A minibinder against a Lachnospiraceae nucleotidyltransferase domain

The site posed a problem of mixed chemistry: exposed leucines and methionines lay among charged side chains, most of them acidic. Covering nonpolar surface is generally favorable, but taking water away from a neighboring charge is costly unless that charge finds a partner. The target was a polymerase beta nucleotidyltransferase domain-containing protein from Lachnospiraceae, and the sequence used may be a single domain of it. Every structure and outcome here came from computational prediction, and nothing was measured.

Target sequence: MTSLCRKIISEGNKLSRGKNYKMGIVGSIVKGECSYSSDIDIVVDFRNISLEEMLNIEEFFSGKFNRKVDIVNLPLLEEEDEELDNMLIRDGIGANEYSIYKSIKKEVVWFGEKP

Starting minibinder, 81 residues: NDRELLIELYDEIQAIIDEGEEDPFEQILELIEEKLKELSPEVAEELREMAREVVAEYGGSPAMHFYAMRAIQRAVKEFAR

Predicted structure:
């Protein structure tokens, strides 16, 4: 894991302590593969998070690391995935084991948790 | 002012979805139409065009309305960014 990845995770750990919901990170940062231009992909486990709160999180990371930040609302992504799986099962195809939701759920590293 | 209105729109769409009503898609489209009247002309036109595209792609099938509503929310977030 590069020193940039450690810095991003360290700042995320600090931010998450002030929140009453879980925050985490996925993608190249947690895989230790980040480049100087890698996006920061933040995950939140707070279904009813306001847009203003999401924008504040994005600005926190983009202001410190000068790169694009995306936020994934995990509960909402789960709902989308369940709807698609229900359609696929009804049509005889079966659930998509490799959906974006299931990948993120498996790979997310929650801030405040030791590796 | 447009940023604040778009933030409000996003959260209002989420609240409607969370109410658990059957198929809130028409209610969300009506909310957008009301919000368009308050936005600057340039932003209103961009939002209107996005809404037309989503309705054209997803709006003809009730099964797709869930994805349409999420697509609208993502676009509103991008406009507010």
């Amino acid at each position: 894991m590069t020193s940039l990845c450690r810095k991003i995770i360290s700042e995320g750990n600090k931010l998450s302590r002030g929140k009453n919901y879980k925050m985490g990170i996925v993608g190249s940062i947690v895989k230790g593969e980040c480049s100087y231009s890698s996006d920061i992909d933040i995950v939140v486990d707070f279904r009813n998070i306001s847009l203003e709160e999401m924008l504040n999180i994005e600005e926190f990371f983009s202001g410190k690391f000068n790169r694009k930040v995306d936020i994934v609302n995990l509960p909402l992504l789960e709902e989308e995935d369940e709807e698609l799986d229900n359609m696929l099962i009804r049509d005889g195809i079966g659930a998509n084991e490799y959906s974006i939701y299931k990948s993120i759920k498996k790979e997310v590293v929650w801030f405040g948790e030791k590796p | 002012n447009d940023r604040e209105l778009l933030i409000e729109l996003y959260d209002e769409i989420q609240a409607i979805i969370d109410e658990g009503e059957e198929d809130p898609f028409e209610q969300i489209l009506e909310l957008i139409e009301e919000k368009l009247k308050e936005l600057s002309p340039e932003v209103a036109e961009e939002l209107r065009e996005m809404a037309r595209e989503v309705v054209a792609e997803y709006g003809g099938s009730p099964a797709m309305h869930f994805y349409a509503m999420r697509a609208i929310q993502r676009a509103v977030k991008e406009f507010a960014r």

The binder met the target mainly through its helices 1 and 4. A script chose the edits, making each candidate from the best design so far.

1. R3L replaced the binder's Arg3, which formed a salt bridge from helix 1 to target Glu59. The candidate was a poorer predicted binder than the starting design. The model could not place it reliably on the target, plausibly because leucine had no charge to offer the glutamate.

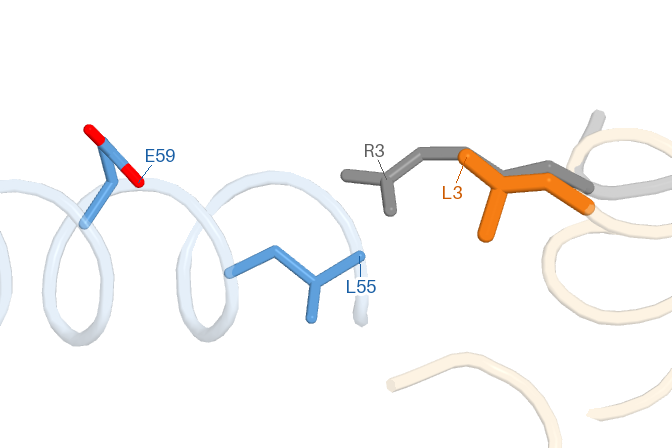
R3L beside target Leu55 and Glu59, with the old side chain in gray, the new one in orange and target residues in blue. Only one of the repeated predictions is pictured each time, with dashes for its possible hydrogen bonds; some don't hold up in repeat predictions, and the text doesn't count them.

2. F66W enlarged a helix 4 ring that lay against target Glu80 and Glu83. Computed binding was essentially unchanged, and Phe66 stayed. The tryptophan only grazed Glu80, which suggested that the extra ring area found nothing useful to cover.

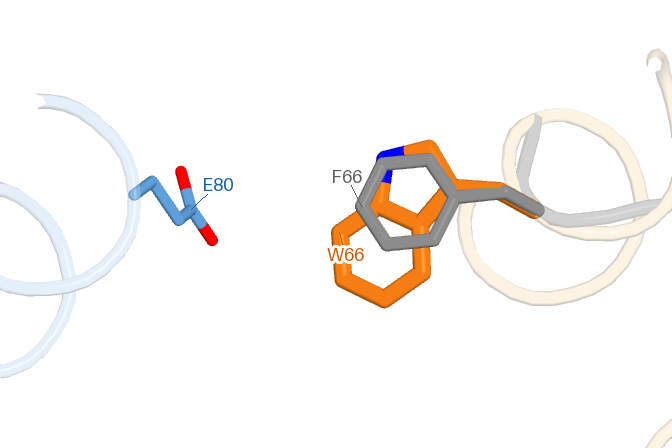
F66W near target Glu80, with the old binder laid onto the new pose.

3. D11N/R74E/A80Q altered both contact helices. Binder Asp11 had rested against target Ser50 and hydrogen-bonded to the Leu51 backbone, Arg74 had paired with target Glu80, and Ala80 had brushed target Leu51 and Leu55. Predicted binding was weaker, and no dependable pose emerged. Putting a negative charge opposite Glu80 was a likely cause, although the edits were not tested separately.

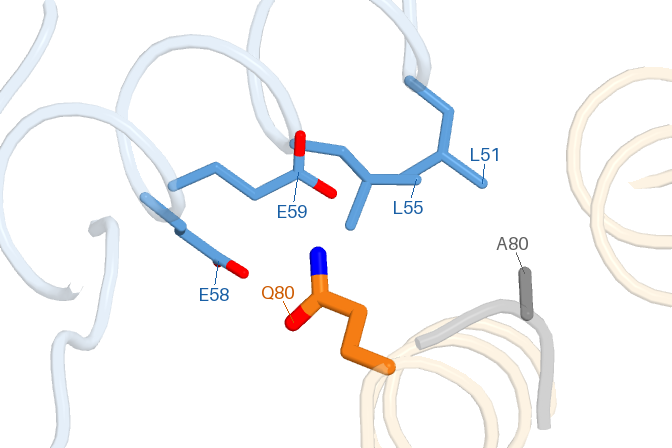
A80Q laid onto the earlier pose, near target Leu51, Leu55, Glu58 and Glu59.

4. L6V/R70N/R74E shortened Leu6, which lightly touched target Leu51 from helix 1, and replaced the helix 4 arginines that formed salt bridges with target Glu80. The predicted effect was negative. The binder's position became uncertain, perhaps because attraction to Glu80 had turned into repulsion, though the valine may also have contributed.

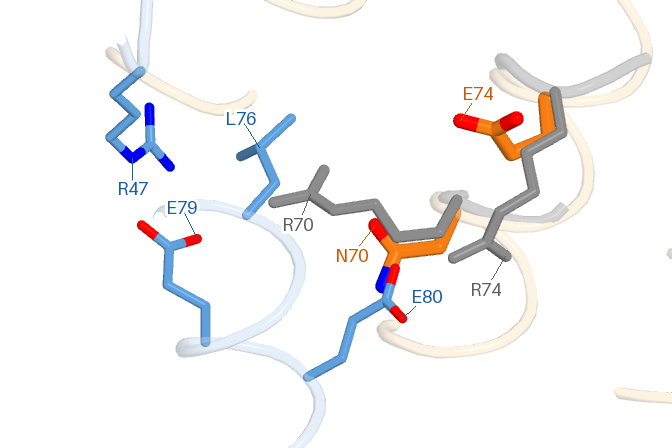
R70N/R74E laid onto the earlier pose, near target Arg47, Leu76, Glu79 and Glu80.

5. A80L put a larger nonpolar side chain at the end of helix 4, where alanine just reached target Leu51 and Leu55. Predicted binding stayed about level, and the edit was not kept. Leu80 settled against Leu51, while binder Met64, Arg70 and Lys77 gained packing with target Met87, Leu76 and Met54, respectively. Losses on helix 1 apparently offset this: Arg3 gave up its salt bridge, Asp11 its hydrogen bond, and Ile7 its contact with target Leu55.

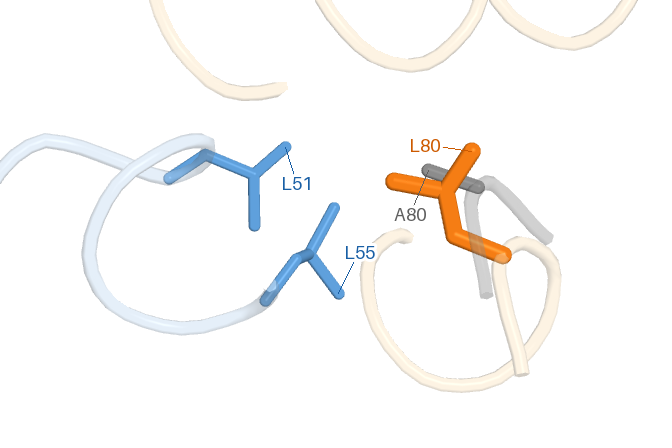
A80L beside target Leu51 and Leu55.

6. R3N/F66H/Y67N removed the arginine paired with target Glu59 and made a stretch of helix 4 more polar. There, Phe66 had leaned on target Glu80 and Glu83, and Tyr67 had skimmed target Leu84 and Met87. By the model, this candidate was less likely to bind. It had no trustworthy pose, and either the lost charge or the lost nonpolar surface could have been responsible.

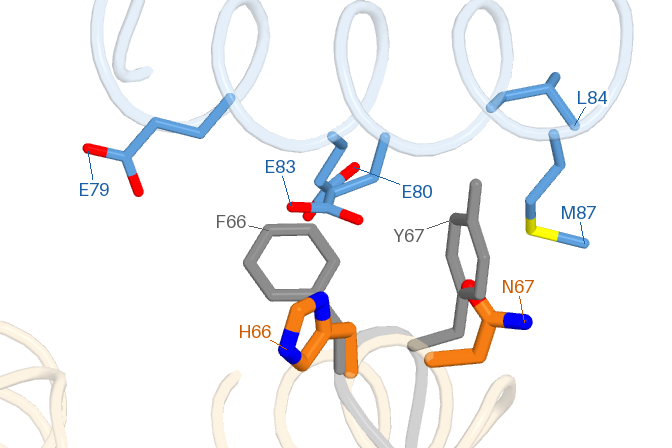
F66H/Y67N laid onto the earlier pose, near target Glu79, Glu80, Glu83, Leu84 and Met87.

7. S61D added a negative charge to the loop before helix 4, where serine had no lasting contact with the target. Computed binding went up sharply, and this candidate replaced the starting design as the best design so far. Asp61 made no steady contact either, but binder Met64 now met target Met87, and Arg70 met target Leu76. These contacts did not readily explain so large a gain. Longer-range attraction to target Arg90, or a better-seated start to helix 4, remained conjectures.

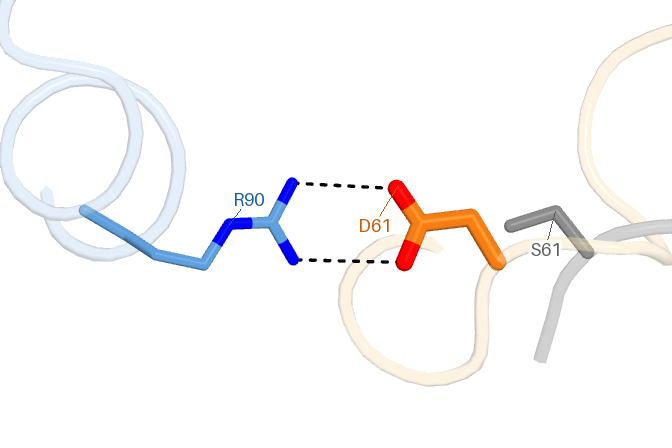
S61D shown with target Arg90.

8. Y67F removed the hydroxyl from the helix 4 tyrosine, which by now rested on target Leu84. Predicted binding was stronger, and the edit was carried forward with S61D. Phe67 nestled among target Glu80, Glu83, Leu84 and Met87, probably fitting better without a polar tip that was costly to bury. Binder Arg70 also left target Leu76 and paired with Glu79, coming close to the like charge of target Arg47.

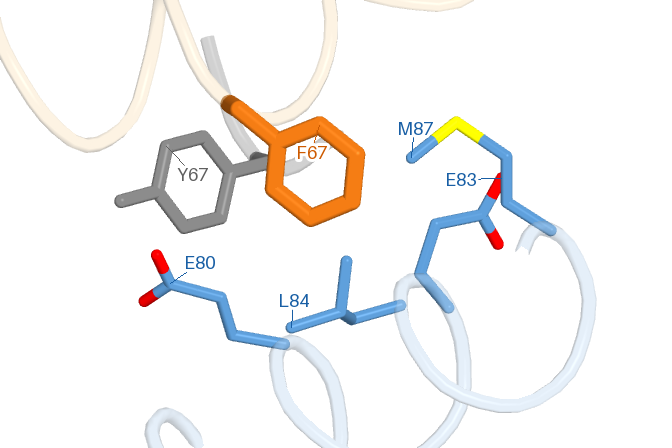
Y67F among target Glu80, Glu83, Leu84 and Met87.

9. E22D shortened an acidic residue in the loop after helix 1 that had no regular partner on the target. The predicted effect was neutral, so Glu22 remained. Asp22 was equally unengaged. Binder Arg70 moved back to target Leu76, away from both Glu79 and Arg47, suggesting that its alternative placements were worth about the same.

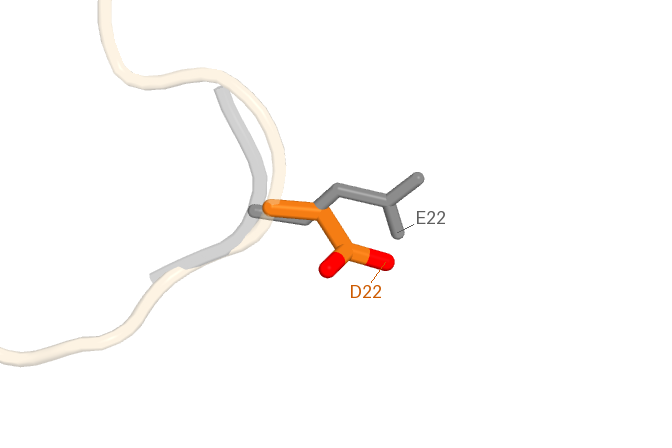
E22D, with no target residue close enough to draw.

10. F67R/K77R/R81Y changed the ring seated by target Leu84 and Met87, along with basic residues at the binder's C-terminal end. Lys77 had touched target Leu51 and paired with Glu58, while Arg81 had bridged to target Glu58 and Asp70. The result was a far poorer predicted binder than the best design so far, with no credible placement. A charge on the nonpolar patch and the loss of the terminal salt bridges were both reasonable suspects, but neither was isolated.

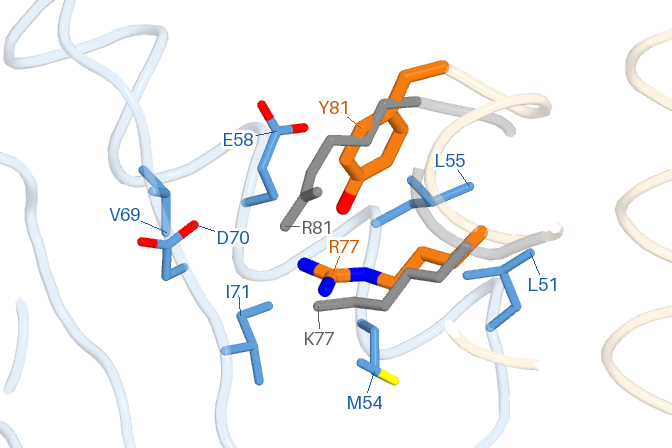
K77R/R81Y near target Leu51, Met54, Leu55, Glu58, Val69, Asp70 and Ile71.

11. D11N/D18Q/A80G neutralized Asp11, which sat by target Ser50 and bonded to the Leu51 backbone, and Asp18, the helix 1 partner of target Arg47. It also removed the Ala80 methyl group near target Leu51 and Leu55. Computed binding went down steeply, and the model could not settle on a complex. Weakened polar anchoring of helix 1 may have combined with glycine's tendency to fray a helix.

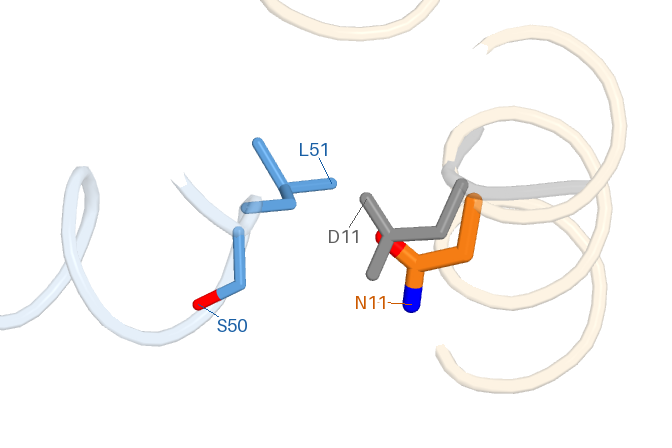
D11N beside target Ser50 and Leu51.

12. E4Q removed a negative charge from a helix 1 position with no persistent target contact. The candidate was about as likely to bind, by the model, and was not adopted. Gln4 found no partner either, so this charge seemed to matter little.

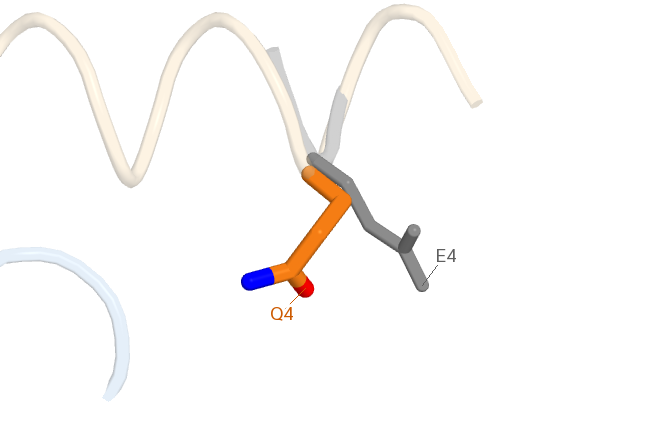
E4Q, with no target residue within drawing distance.

13. E4Q/R70K/K77F combined that same edit with changes on helix 4. Arg70 had lain against target Glu80, paired with Glu79 and stood near Arg47, while Lys77 had touched target Leu51 and formed a salt bridge with Glu58. The predicted effect was positive, and all three edits were carried forward. Phe77 packed against target Leu51, Leu55, Glu58 and Ile71. Lys70 kept the contact with Glu80 without the Glu79 pairing or the close approach to Arg47, and binder Phe66 lost a contact with Glu79. Because E4Q alone had been neutral, the gain probably came from added nonpolar burial at position 77, reduced repulsion at position 70, or both.

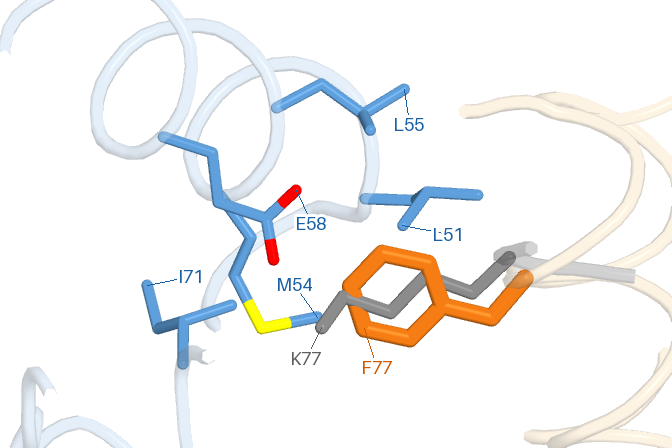
K77F among target Leu51, Met54, Leu55, Glu58 and Ile71.

14. E30S replaced a helix 2 glutamate that had no steady hold on the target. Computed binding hardly moved, and the edit was dropped. Serine likewise stayed out of the interface, which probably accounted for the lack of change.

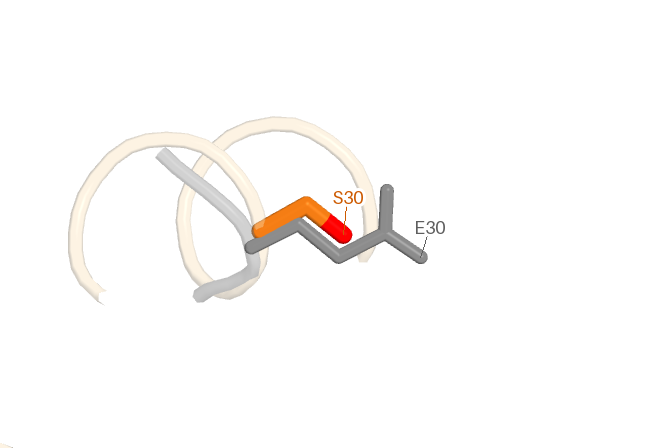
E30S, with no target residue near enough to show.

15. K35Y exchanged a lysine on helix 2, also outside the interface, for an aromatic residue. This made a comparable predicted binder, and Lys35 was retained. The tyrosine formed no stable target contact, presumably because no target surface was within its reach.

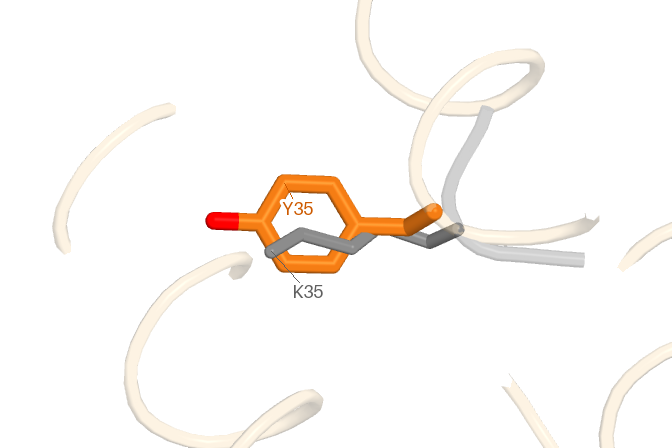
K35Y, with no target residue in drawing range.

16. R3H put histidine in place of the helix 1 arginine that paired with target Glu59. Predicted binding was weaker than for the best design so far, so Arg3 stayed. His3 lost the salt bridge and made only glancing contact with target Leu55. Histidine is shorter and mostly uncharged at neutral pH, so this result, like those of the leucine and asparagine candidates, was consistent with a need for a long, positive side chain.

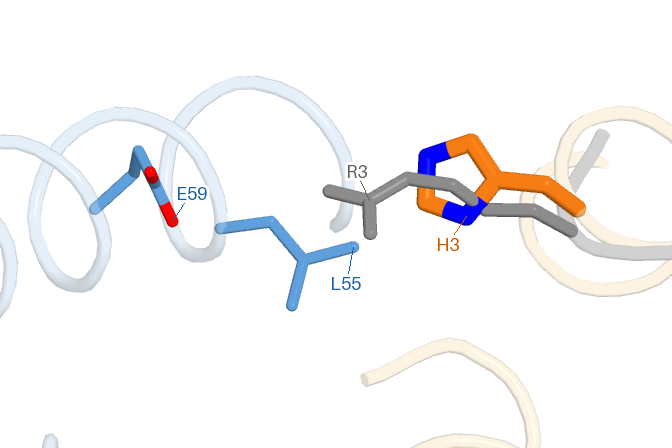
R3H beside target Leu55 and Glu59.

The best design overall was candidate 13, which carried E4Q/S61D/Y67F/R70K/K77F. It was a far better predicted binder than the starting design, and its interface was modelled with confidence.

Final sequence: NDRQLLIELYDEIQAIIDEGEEDPFEQILELIEEKLKELSPEVAEELREMAREVVAEYGGDPAMHFFAMKAIQRAVFEFAR

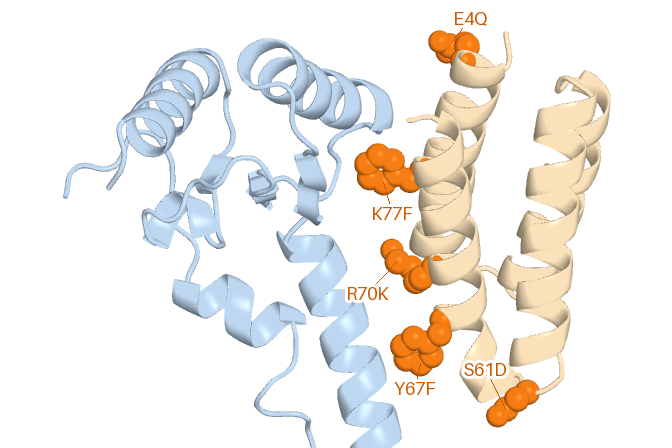
The final complex, with the target in pale blue, the binder in pale orange and side chains that differ from the start as orange spheres.

The predictions favored nonpolar side chains over the target's leucine and methionine patches. Binder Ile7, Tyr10 and Phe77 covered the area around target Leu51, Met54 and Leu55, while Met64 and Phe67 covered the area around target Leu84 and Met87. Phenylalanine was preferred to tyrosine at position 67 in a direct comparison, whereas Phe77 and Lys70 were supported only in combination. Aspartate at loop position 61 gave the largest predicted gain, for reasons that remained unclear.

Around those patches, the predictions favored complementary charges: binder Arg3 for target Glu59, Arg74 for target Glu80, Arg81 for target Glu58 and Asp70, and Asp18 for target Arg47, with Asp11 bonding to the target's Leu51 backbone. Of these, only Arg3 was tested alone. The modelled results argued against removing its charge and, less directly, against an acid at binder position 74, a small polar or charged residue at 67, or neutralizing 11 and 18. Extra bulk from Trp66 or Leu80 brought no predicted benefit, and neither did the single edits at binder positions 4, 22, 30 and 35.